# Side-chain swaps in a nanobody against a transglycosylase SLT domain

The target was a transglycosylase SLT domain-containing protein from Gammaproteobacteria.

Target sequence, possibly one domain of the protein: VDAVLPQLKPLFEKYAEEIDWRLLAAIAYQESHWDAQATSPTGVRGMMMLTKNTAQSLGITDRTDAEQSISGGVRYLQDMMSKVSRRPS

Starting nanobody, numbered sequentially along the chain: QVQLVESGGGLVQPGGSLRLSCAASGFTFSDYYMYWVRQAPGKGPEWLSHMSSDGSSAKYTDSVKGRFTISRDNAKNTLYLQMNSLKPDDTAVYYCVALKNGGLEFLYWGQGTQVTVSS

Structure prediction before any mutation:
Amino acid sequence: VDAVLPQLKPLFEKYAEEIDWRLLAAIAYQESHWDAQATSPTGVRGMMMLTKNTAQSLGITDRTDAEQSISGGVRYLQDMMSKVSRRPS
Amino acid sequence: QVQLVESGGGLVQPGGSLRLSCAASGFTFSDYYMYWVRQAPGKGPEWLSHMSSDGSSAKYTDSVKGRFTISRDNAKNTLYLQMNSLKPDDTAVYYCVALKNGGLEFLYWGQGTQVTVSS
Repeated sequence: VDAVLPQLKPLFEKYAEEIDWRLLAAIAYQESHWDAQATSPTGVRGMMMLTKNTAQSLGITDRTDAEQSISGGVRYLQDMMSKVSRRPS
Repeated sequence: QVQLVESGGGLVQPGGSLRLSCAASGFTFSDYYMYWVRQAPGKGPEWLSHMSSDGSSAKYTDSVKGRFTISRDNAKNTLYLQMNSLKPDDTAVYYCVALKNGGLEFLYWGQGTQVTVSS
């Protein structure tokens, strides 16, 4: 989180909504090292390392577009949190 | 079936201490980066701290640095948060979060434990 590049911080802040952008940046670093072109052996891709199926379900057309990937990752996290929380914010 | 179960929350006076635990099962705990995240009433999730999979590196947000200590015991599959000098602003539901490389489907979120700091 402390090593977030200055040009990436605005992207995380832009799409974070109510989620702390530092959490997003830490997740993205662990997933892709902030490489929008990252691809794993199992076929997850992009800044937030989404599967093709997850990206399609979120309406994302290009997993390697940093803005789309970050936006989709936020949507995924929000969906996940809503399933474990009884009291949305 | 992955589970993360937080415990140790409760009501505490300002200046008091609590130790939160997060018991993990259903995955190889020692492969995962672990995070503490809290959500105060009416606010979004806030990152507090995280720790590397072997426990060798820990990071903290400024507002808790010096008061909170993250630790893990990989032999017991458990993550901890020692919280000292608690303030009313620390009132929130505290969640543990686990993440391994390989995509967001390897991100798991606990059910949370309530911490209330009030006199």

Every structure and outcome described here was computed, and none was measured.

## 1. L99S

The first swap put serine in place of the nanobody's Leu99, a CDR3 residue that rested against the target's Ile27, Gln30 and Glu31. Predicted binding was essentially unchanged, and the starting design remained the running best.

Ser99 only grazed the target's Gln30, and the nanobody's Asn101 lost its hydrogen bond to that residue. Meanwhile, the nanobody's Tyr35 settled against the target's Leu23 and Ile27, and its Glu105 formed a hydrogen bond to the target's Thr51. These new contacts may have offset the losses.

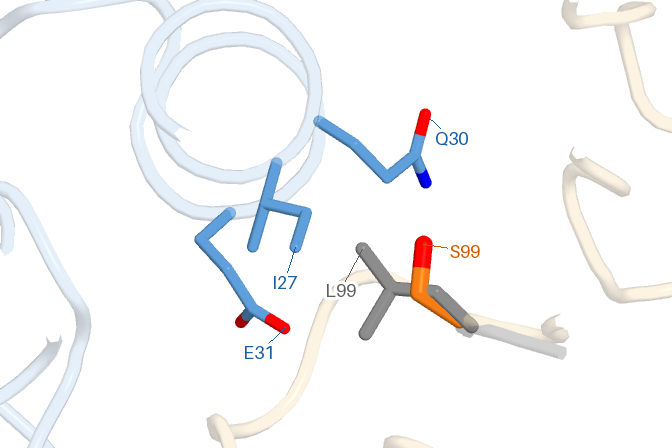
L99S beside target Ile27, Gln30 and Glu31, with the old side chain in gray, the new one in orange and the target's residues in blue. Dashes in these pictures mark polar contacts in a single prediction; the discussion ignores those that don't recur across predictions.

## 2. G103L+E105I

Two CDR3 positions received branched hydrophobic side chains. Gly103 had made a backbone hydrogen bond to the target's Glu31, while Glu105 had lightly touched the target's Thr51 and Tyr76. The result was a large predicted loss, and the variant was set aside.

No reliable bound arrangement emerged. Leucine may have crowded a place where glycine let the backbone approach the target, and isoleucine removed a possible hydrogen-bonding partner for the threonine. The pair did not reveal which swap mattered more.

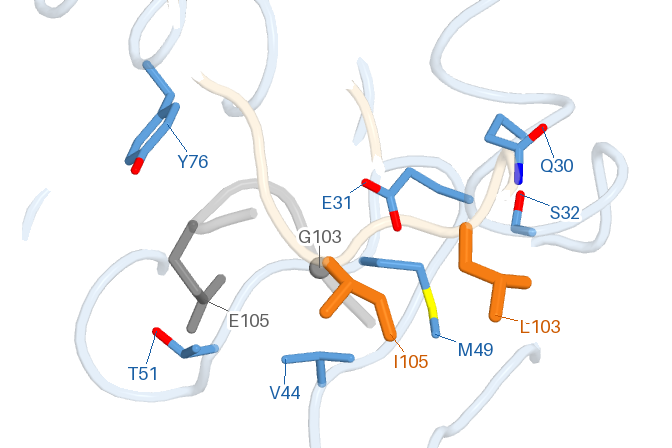
G103L+E105I superimposed on the earlier design's pose, with target Gln30, Glu31, Ser32, Val44, Met49, Thr51 and Tyr76.

## 3. K100N

Lys100 in CDR3, which just brushed the target's Glu31, became a neutral asparagine. The swap made no appreciable difference to predicted binding and was not kept.

Asn100 lay at the fringe of the target's Gln30 and Glu31. The nanobody's Leu104 gained contact with the target's Gly73, and its Glu105 packed against and hydrogen-bonded to the target's Thr51, while its Asn101 lost the bond to Gln30. Despite its nearness to an acidic residue, the lysine's positive charge apparently contributed little.

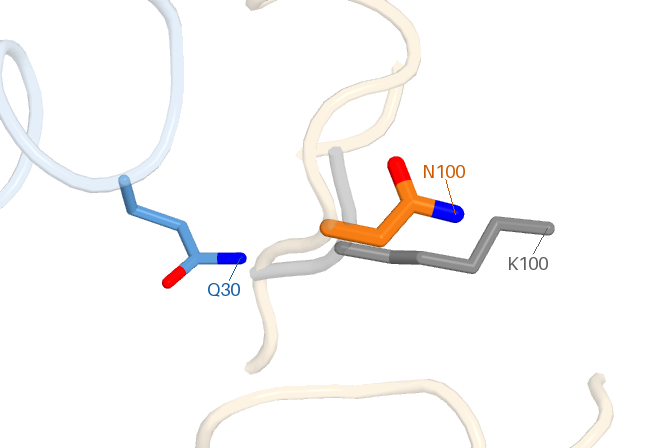
K100N shown with target Gln30.

## 4. G103M

This variant changed Gly103 alone, giving a long, flexible methionine to the CDR3 position whose backbone bonded to the target's Glu31. The swap was predicted to diminish binding, so the starting design stood.

The nanobody could not be placed on the target with confidence. As with the earlier leucine, a bulky side chain may have kept this stretch of backbone from approaching the glutamate.

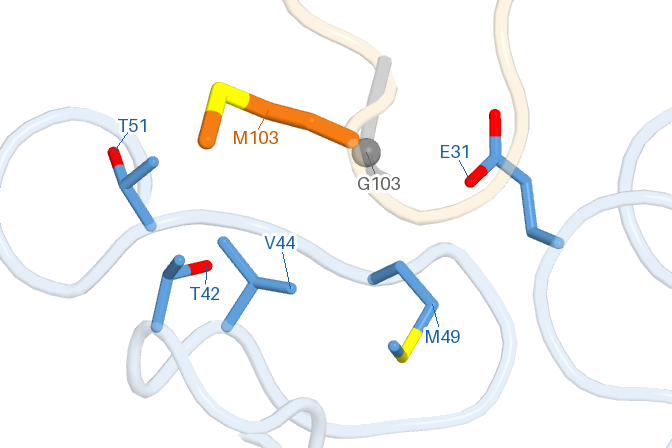
G103M among target Glu31, Thr42, Val44, Met49 and Thr51.

## 5. L104Y

Tyrosine replaced Leu104, the CDR3 residue that lay against the target's Met48 and Tyr76. A predicted loss followed, and leucine was retained.

The bound position of this variant was uncertain. Leucine's compact, nonpolar branch plausibly suited the space by the methionine and the aromatic ring, whereas tyrosine brought a longer, rigid side chain with a hydroxyl to accommodate.

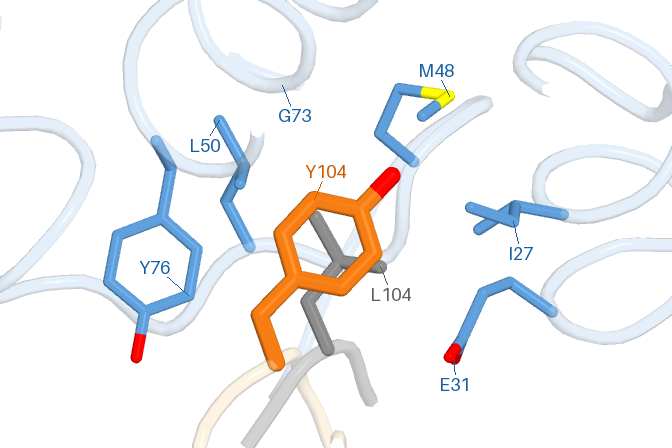
L104Y among target Ile27, Glu31, Met48, Leu50, Gly73 and Tyr76.

## 6. L104P

The same leucine, with its contacts to the target's Met48 and Tyr76, was next exchanged for proline. This was predicted to diminish binding sharply, and the running best did not change.

Again there was no dependable model of the complex. Proline reaches less far than leucine, restricts the backbone and lacks an amide hydrogen, any of which could have disturbed the loop. Together with the tyrosine result, this suggested that the site was selective about shape.

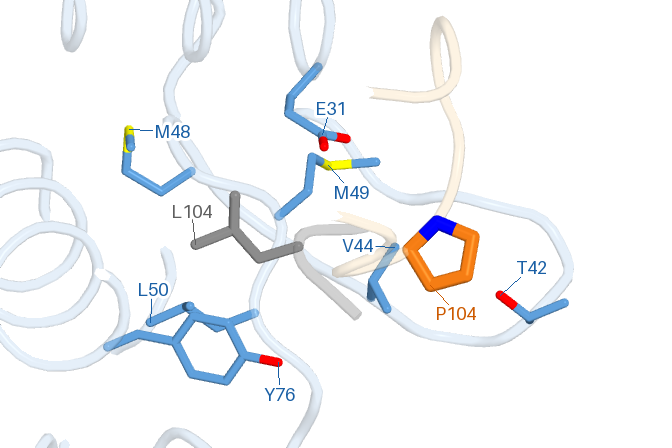
L104P overlaid on the earlier design's pose, with target Glu31, Thr42, Val44, Met48, Met49, Leu50 and Tyr76.

## 7. Y35F

Tyr35 in CDR1 made only glancing contact with the target's helical residues Leu23, Ala26, Ile27 and Gln30. Swapping it for phenylalanine removed the hydroxyl and kept the ring. The variant showed a predicted gain and became the running best.

Phe35 packed against the target's Leu23. The nanobody's Tyr33 also gained a hydrogen bond to the target's Gln30, while its Asn101 lost one. Without a polar tip, the ring probably sat more comfortably on this largely hydrophobic face of the helix.

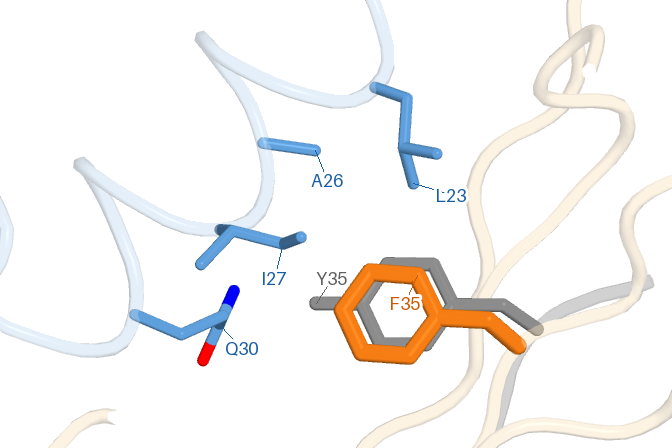
Y35F facing target Leu23, Ala26, Ile27 and Gln30.

## 8. F35V

The newly installed Phe35, resting on the target's Leu23, was shortened to valine. The predicted loss was large, and phenylalanine stayed.

No convincing complex was obtained. Valine is nonpolar too, but was probably too short to fill the space that the ring had occupied. The three residues tried here suggested a need for both reach and a hydrophobic surface.

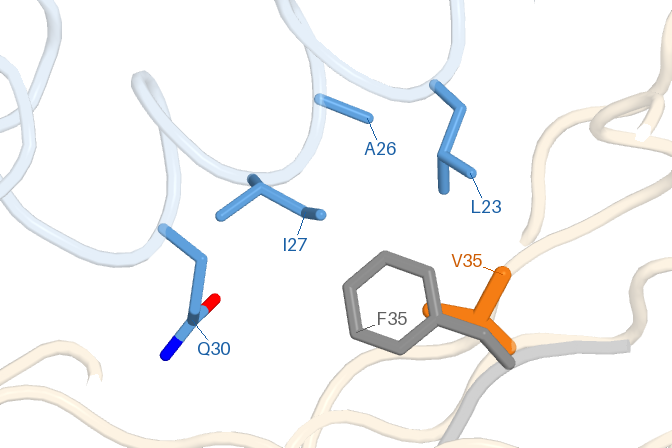
F35V facing target Leu23, Ala26, Ile27 and Gln30.

## 9. Y108P

Proline was substituted for Tyr108, a residue at the end of CDR3 that only skimmed the target's Met80. Predicted binding fell steeply, and the swap was discarded.

The variant had no well-defined placement, and the loss of so light a contact hardly explained that. Proline may instead have distorted the backbone between the nanobody's Leu107 and Trp109, both of which had packed against the target's Met80 and nearby hydrophobic residues.

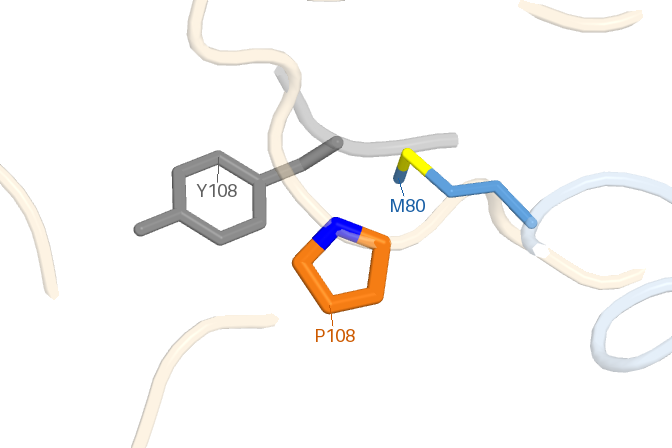
Y108P superimposed on the earlier design's pose, next to target Met80.

## 10. N101S+G103S

Two CDR3 residues became serine. In the running best, Asn101 had only marginal contact with the target's Gln30 and Glu31, and Gly103 made its backbone hydrogen bond to Glu31. Together the swaps were predicted to boost binding, and both were carried forward alongside Y35F.

Ser101 remained at the margin. Ser103 preserved the backbone bond and added packing against the target's Val44, while the nanobody's Gly102 gained a backbone bond of its own to the target's Glu31. Serine may have been small enough to add contact where methionine seemed too bulky, although neither swap was tested alone.

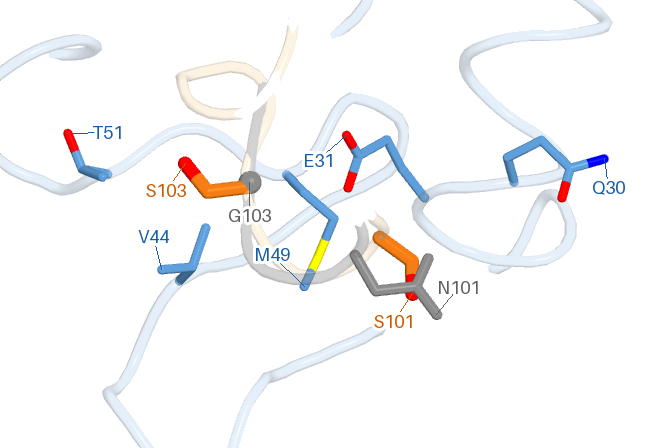
N101S+G103S near target Gln30, Glu31, Val44, Met49 and Thr51.

## 11. L99K+S101H

Lysine replaced Leu99, which lay against the target's Ile27, Gln30 and Glu31, and histidine replaced Ser101, which lightly touched the last two. This CDR3 pair brought a large predicted loss and was dropped.

The complex could not be modelled with confidence. Serine had been tolerated at position 99, so the removal of leucine was an unlikely explanation by itself. A charge beside the target's Ile27, or a histidine ring crowding the loop, could have been responsible.

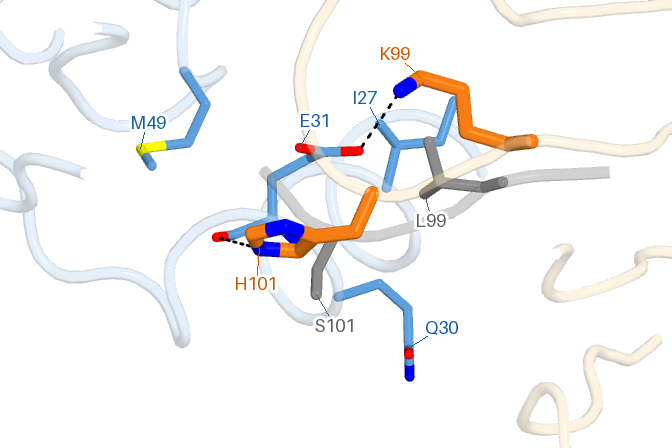
L99K+S101H with target Ile27, Gln30, Glu31 and Met49.

## 12. G102F

Gly102 in CDR3, now hydrogen-bonded through its backbone to the target's Glu31, was changed to phenylalanine. The swap was predicted to diminish binding greatly, so glycine was kept.

No trustworthy binding geometry was found. Glycine can adopt backbone angles that are unfavorable for other residues, and it takes up very little room. Either property could have been needed to bring the loop against the glutamate.

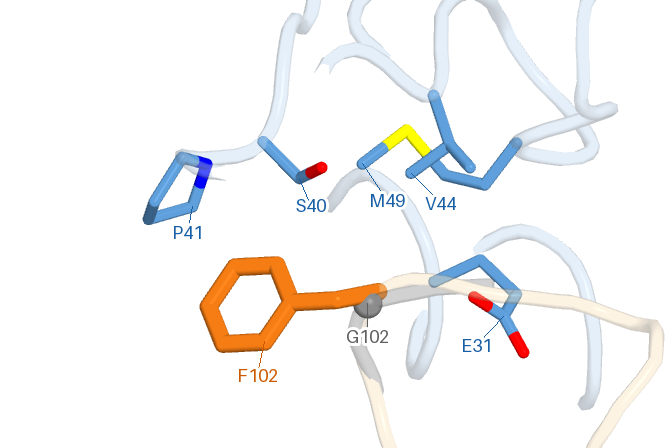
G102F near target Glu31, Ser40, Pro41, Val44 and Met49.

## 13. S103D+L104Y

Aspartate and tyrosine were introduced at adjacent CDR3 positions. Ser103 had bonded to the target's Glu31 and touched its Val44. Leu104 by now packed against the target's Met48, Leu50, Gly73 and Tyr76, and shared a backbone-to-backbone hydrogen bond with its Met49. The outcome was a large predicted loss, leaving the running best in place.

The variant's position on the target was unresolved. Tyrosine at 104 had already been unfavorable alone in an earlier background. Aspartate may have added repulsion from the target's Glu31, but its share could not be separated.

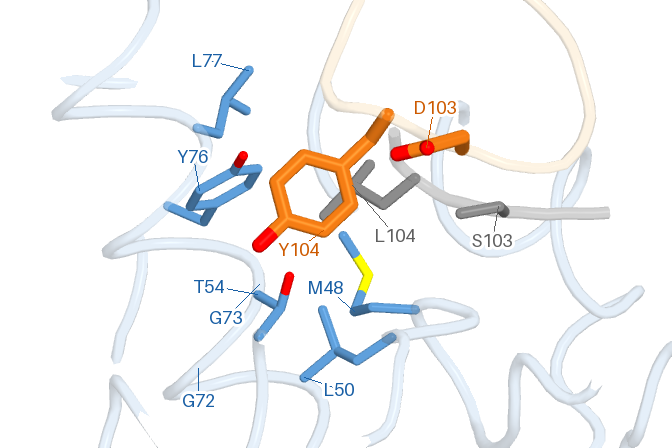
S103D+L104Y with target Met48, Leu50, Thr54, Gly72, Gly73, Tyr76 and Leu77.

## 14. Y33N+F35Y

In CDR1, asparagine replaced Tyr33, which packed against and hydrogen-bonded to the target's Gln30. At the same time Phe35, resting on the target's Leu23, reverted to tyrosine. A large predicted loss resulted, and neither swap was retained.

Asn33 kept both kinds of contact with the target's Gln30, but Tyr35 once more only brushed the target's Leu23, Ala26, Ile27 and Gln30. The looser packing agreed with the earlier preference for phenylalanine. The contacts did not fully account for the size of the loss, and asparagine may also have contributed.

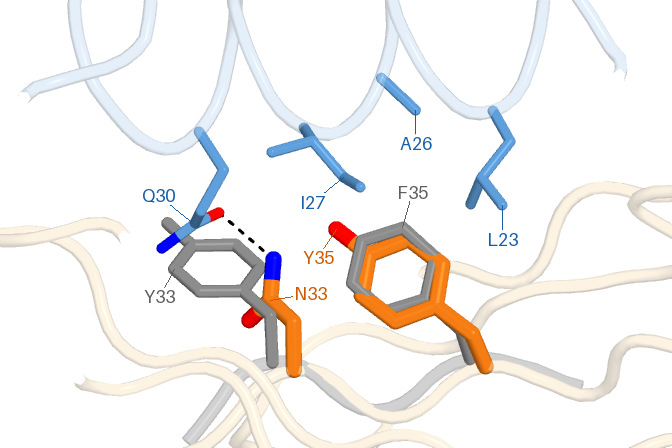
Y33N+F35Y facing target Leu23, Ala26, Ile27 and Gln30.

## 15. Y33V

Tyr33 was changed alone, placing a small, nonpolar valine where the ring had touched and hydrogen-bonded to the target's Gln30. This yielded a predicted gain, and the variant took over as the running best.

Val33 still packed against the glutamine, without the hydrogen bond, and the nanobody's framework residue Trp47 gained contact with the target's Val1. The bond was therefore dispensable in the model. A compact side chain may have let the nanobody settle slightly differently, though the contacts offered no firm explanation.

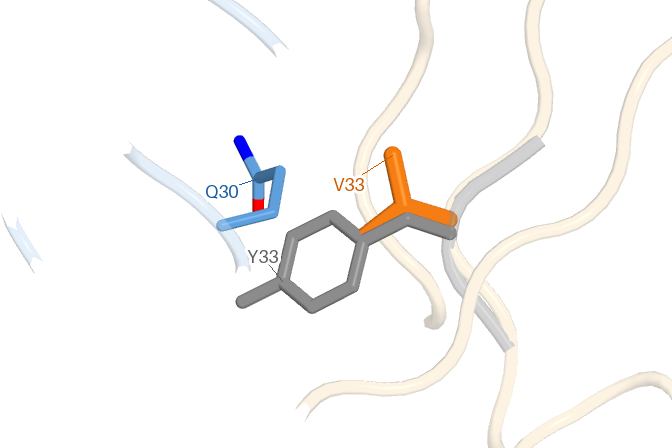
Y33V beside target Gln30.

## 16. E105L

Leucine replaced Glu105 in CDR3. In the running best, this glutamate hydrogen-bonded to the target's Thr51 and Thr54 and packed against its Thr51 and Tyr76. The variant suffered a large predicted loss and was not adopted.

Leu105 preserved the packing but could form neither hydrogen bond. The nanobody's Leu104 gained contact with the target's Glu31 and lost it with Gly73, and the nanobody's Trp47 no longer packed on the target's Val1. The carboxylate had probably anchored the loop to the threonine hydroxyls, a reading also consistent with the earlier variant that carried isoleucine here.

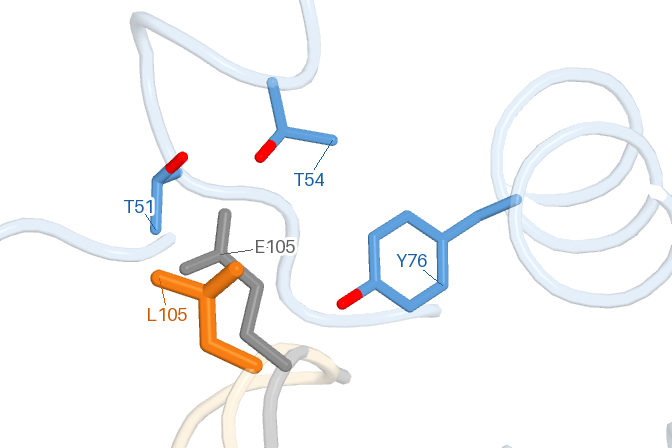
E105L with target Thr51, Thr54 and Tyr76.

## The final design

The best design overall was variant 15, which carried Y33V+Y35F+N101S+G103S. It showed a large predicted gain over the starting nanobody, and its interface was modelled with moderate confidence.

Final sequence: QVQLVESGGGLVQPGGSLRLSCAASGFTFSDYVMFWVRQAPGKGPEWLSHMSSDGSSAKYTDSVKGRFTISRDNAKNTLYLQMNSLKPDDTAVYYCVALKSGSLEFLYWGQGTQVTVSS

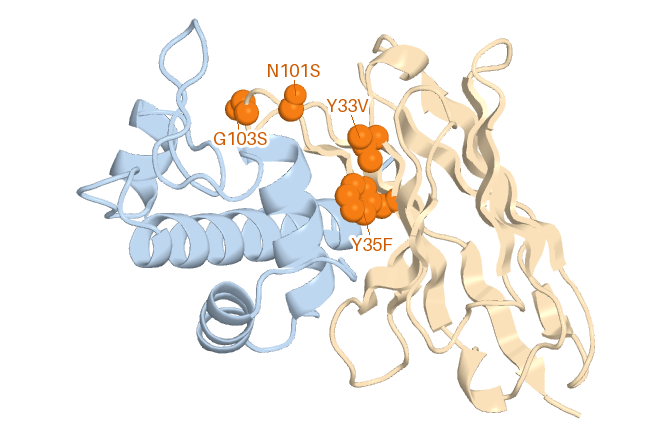
The whole final complex, with the target in pale blue, the nanobody in pale orange and the side chains that differ from the start as orange spheres.

## What the predictions favor for this target

The predictions favored nonpolar side chains against the target's helices. Phenylalanine at nanobody position 35 packed on the target's Leu23 and Ala26, and was preferred to both tyrosine and valine. At position 33, valine sufficed against the target's Gln30. Position 99 accepted leucine or serine, and position 100 lysine or asparagine.

Several nanobody residues supported the interface without ever being varied. Val37, Pro45, Trp47, Leu107 and Trp109 covered a hydrophobic surface that included the target's Ile19, Leu23, Ile27, Leu77, Met80, Met81 and Val84. The backbones of Pro45 and Trp47 bonded to the target's Asp20, and Thr61 bonded to its Arg22. The nanobody's Glu46 formed a salt bridge with that arginine, though it also lay near the like-charged Asp20.

In CDR3, the predictions favored small residues near the target's Glu31: serine at 101, glycine at 102 and serine at 103, the last two bonding through their backbones. They favored leucine at 104, against the target's Met48, Leu50, Gly73 and Tyr76, and glutamate at 105 to engage its Thr51 and Thr54. They argued against bulky side chains at 102 and 103, tyrosine at 104, proline at 104 or 108, and a purely hydrophobic residue at 105.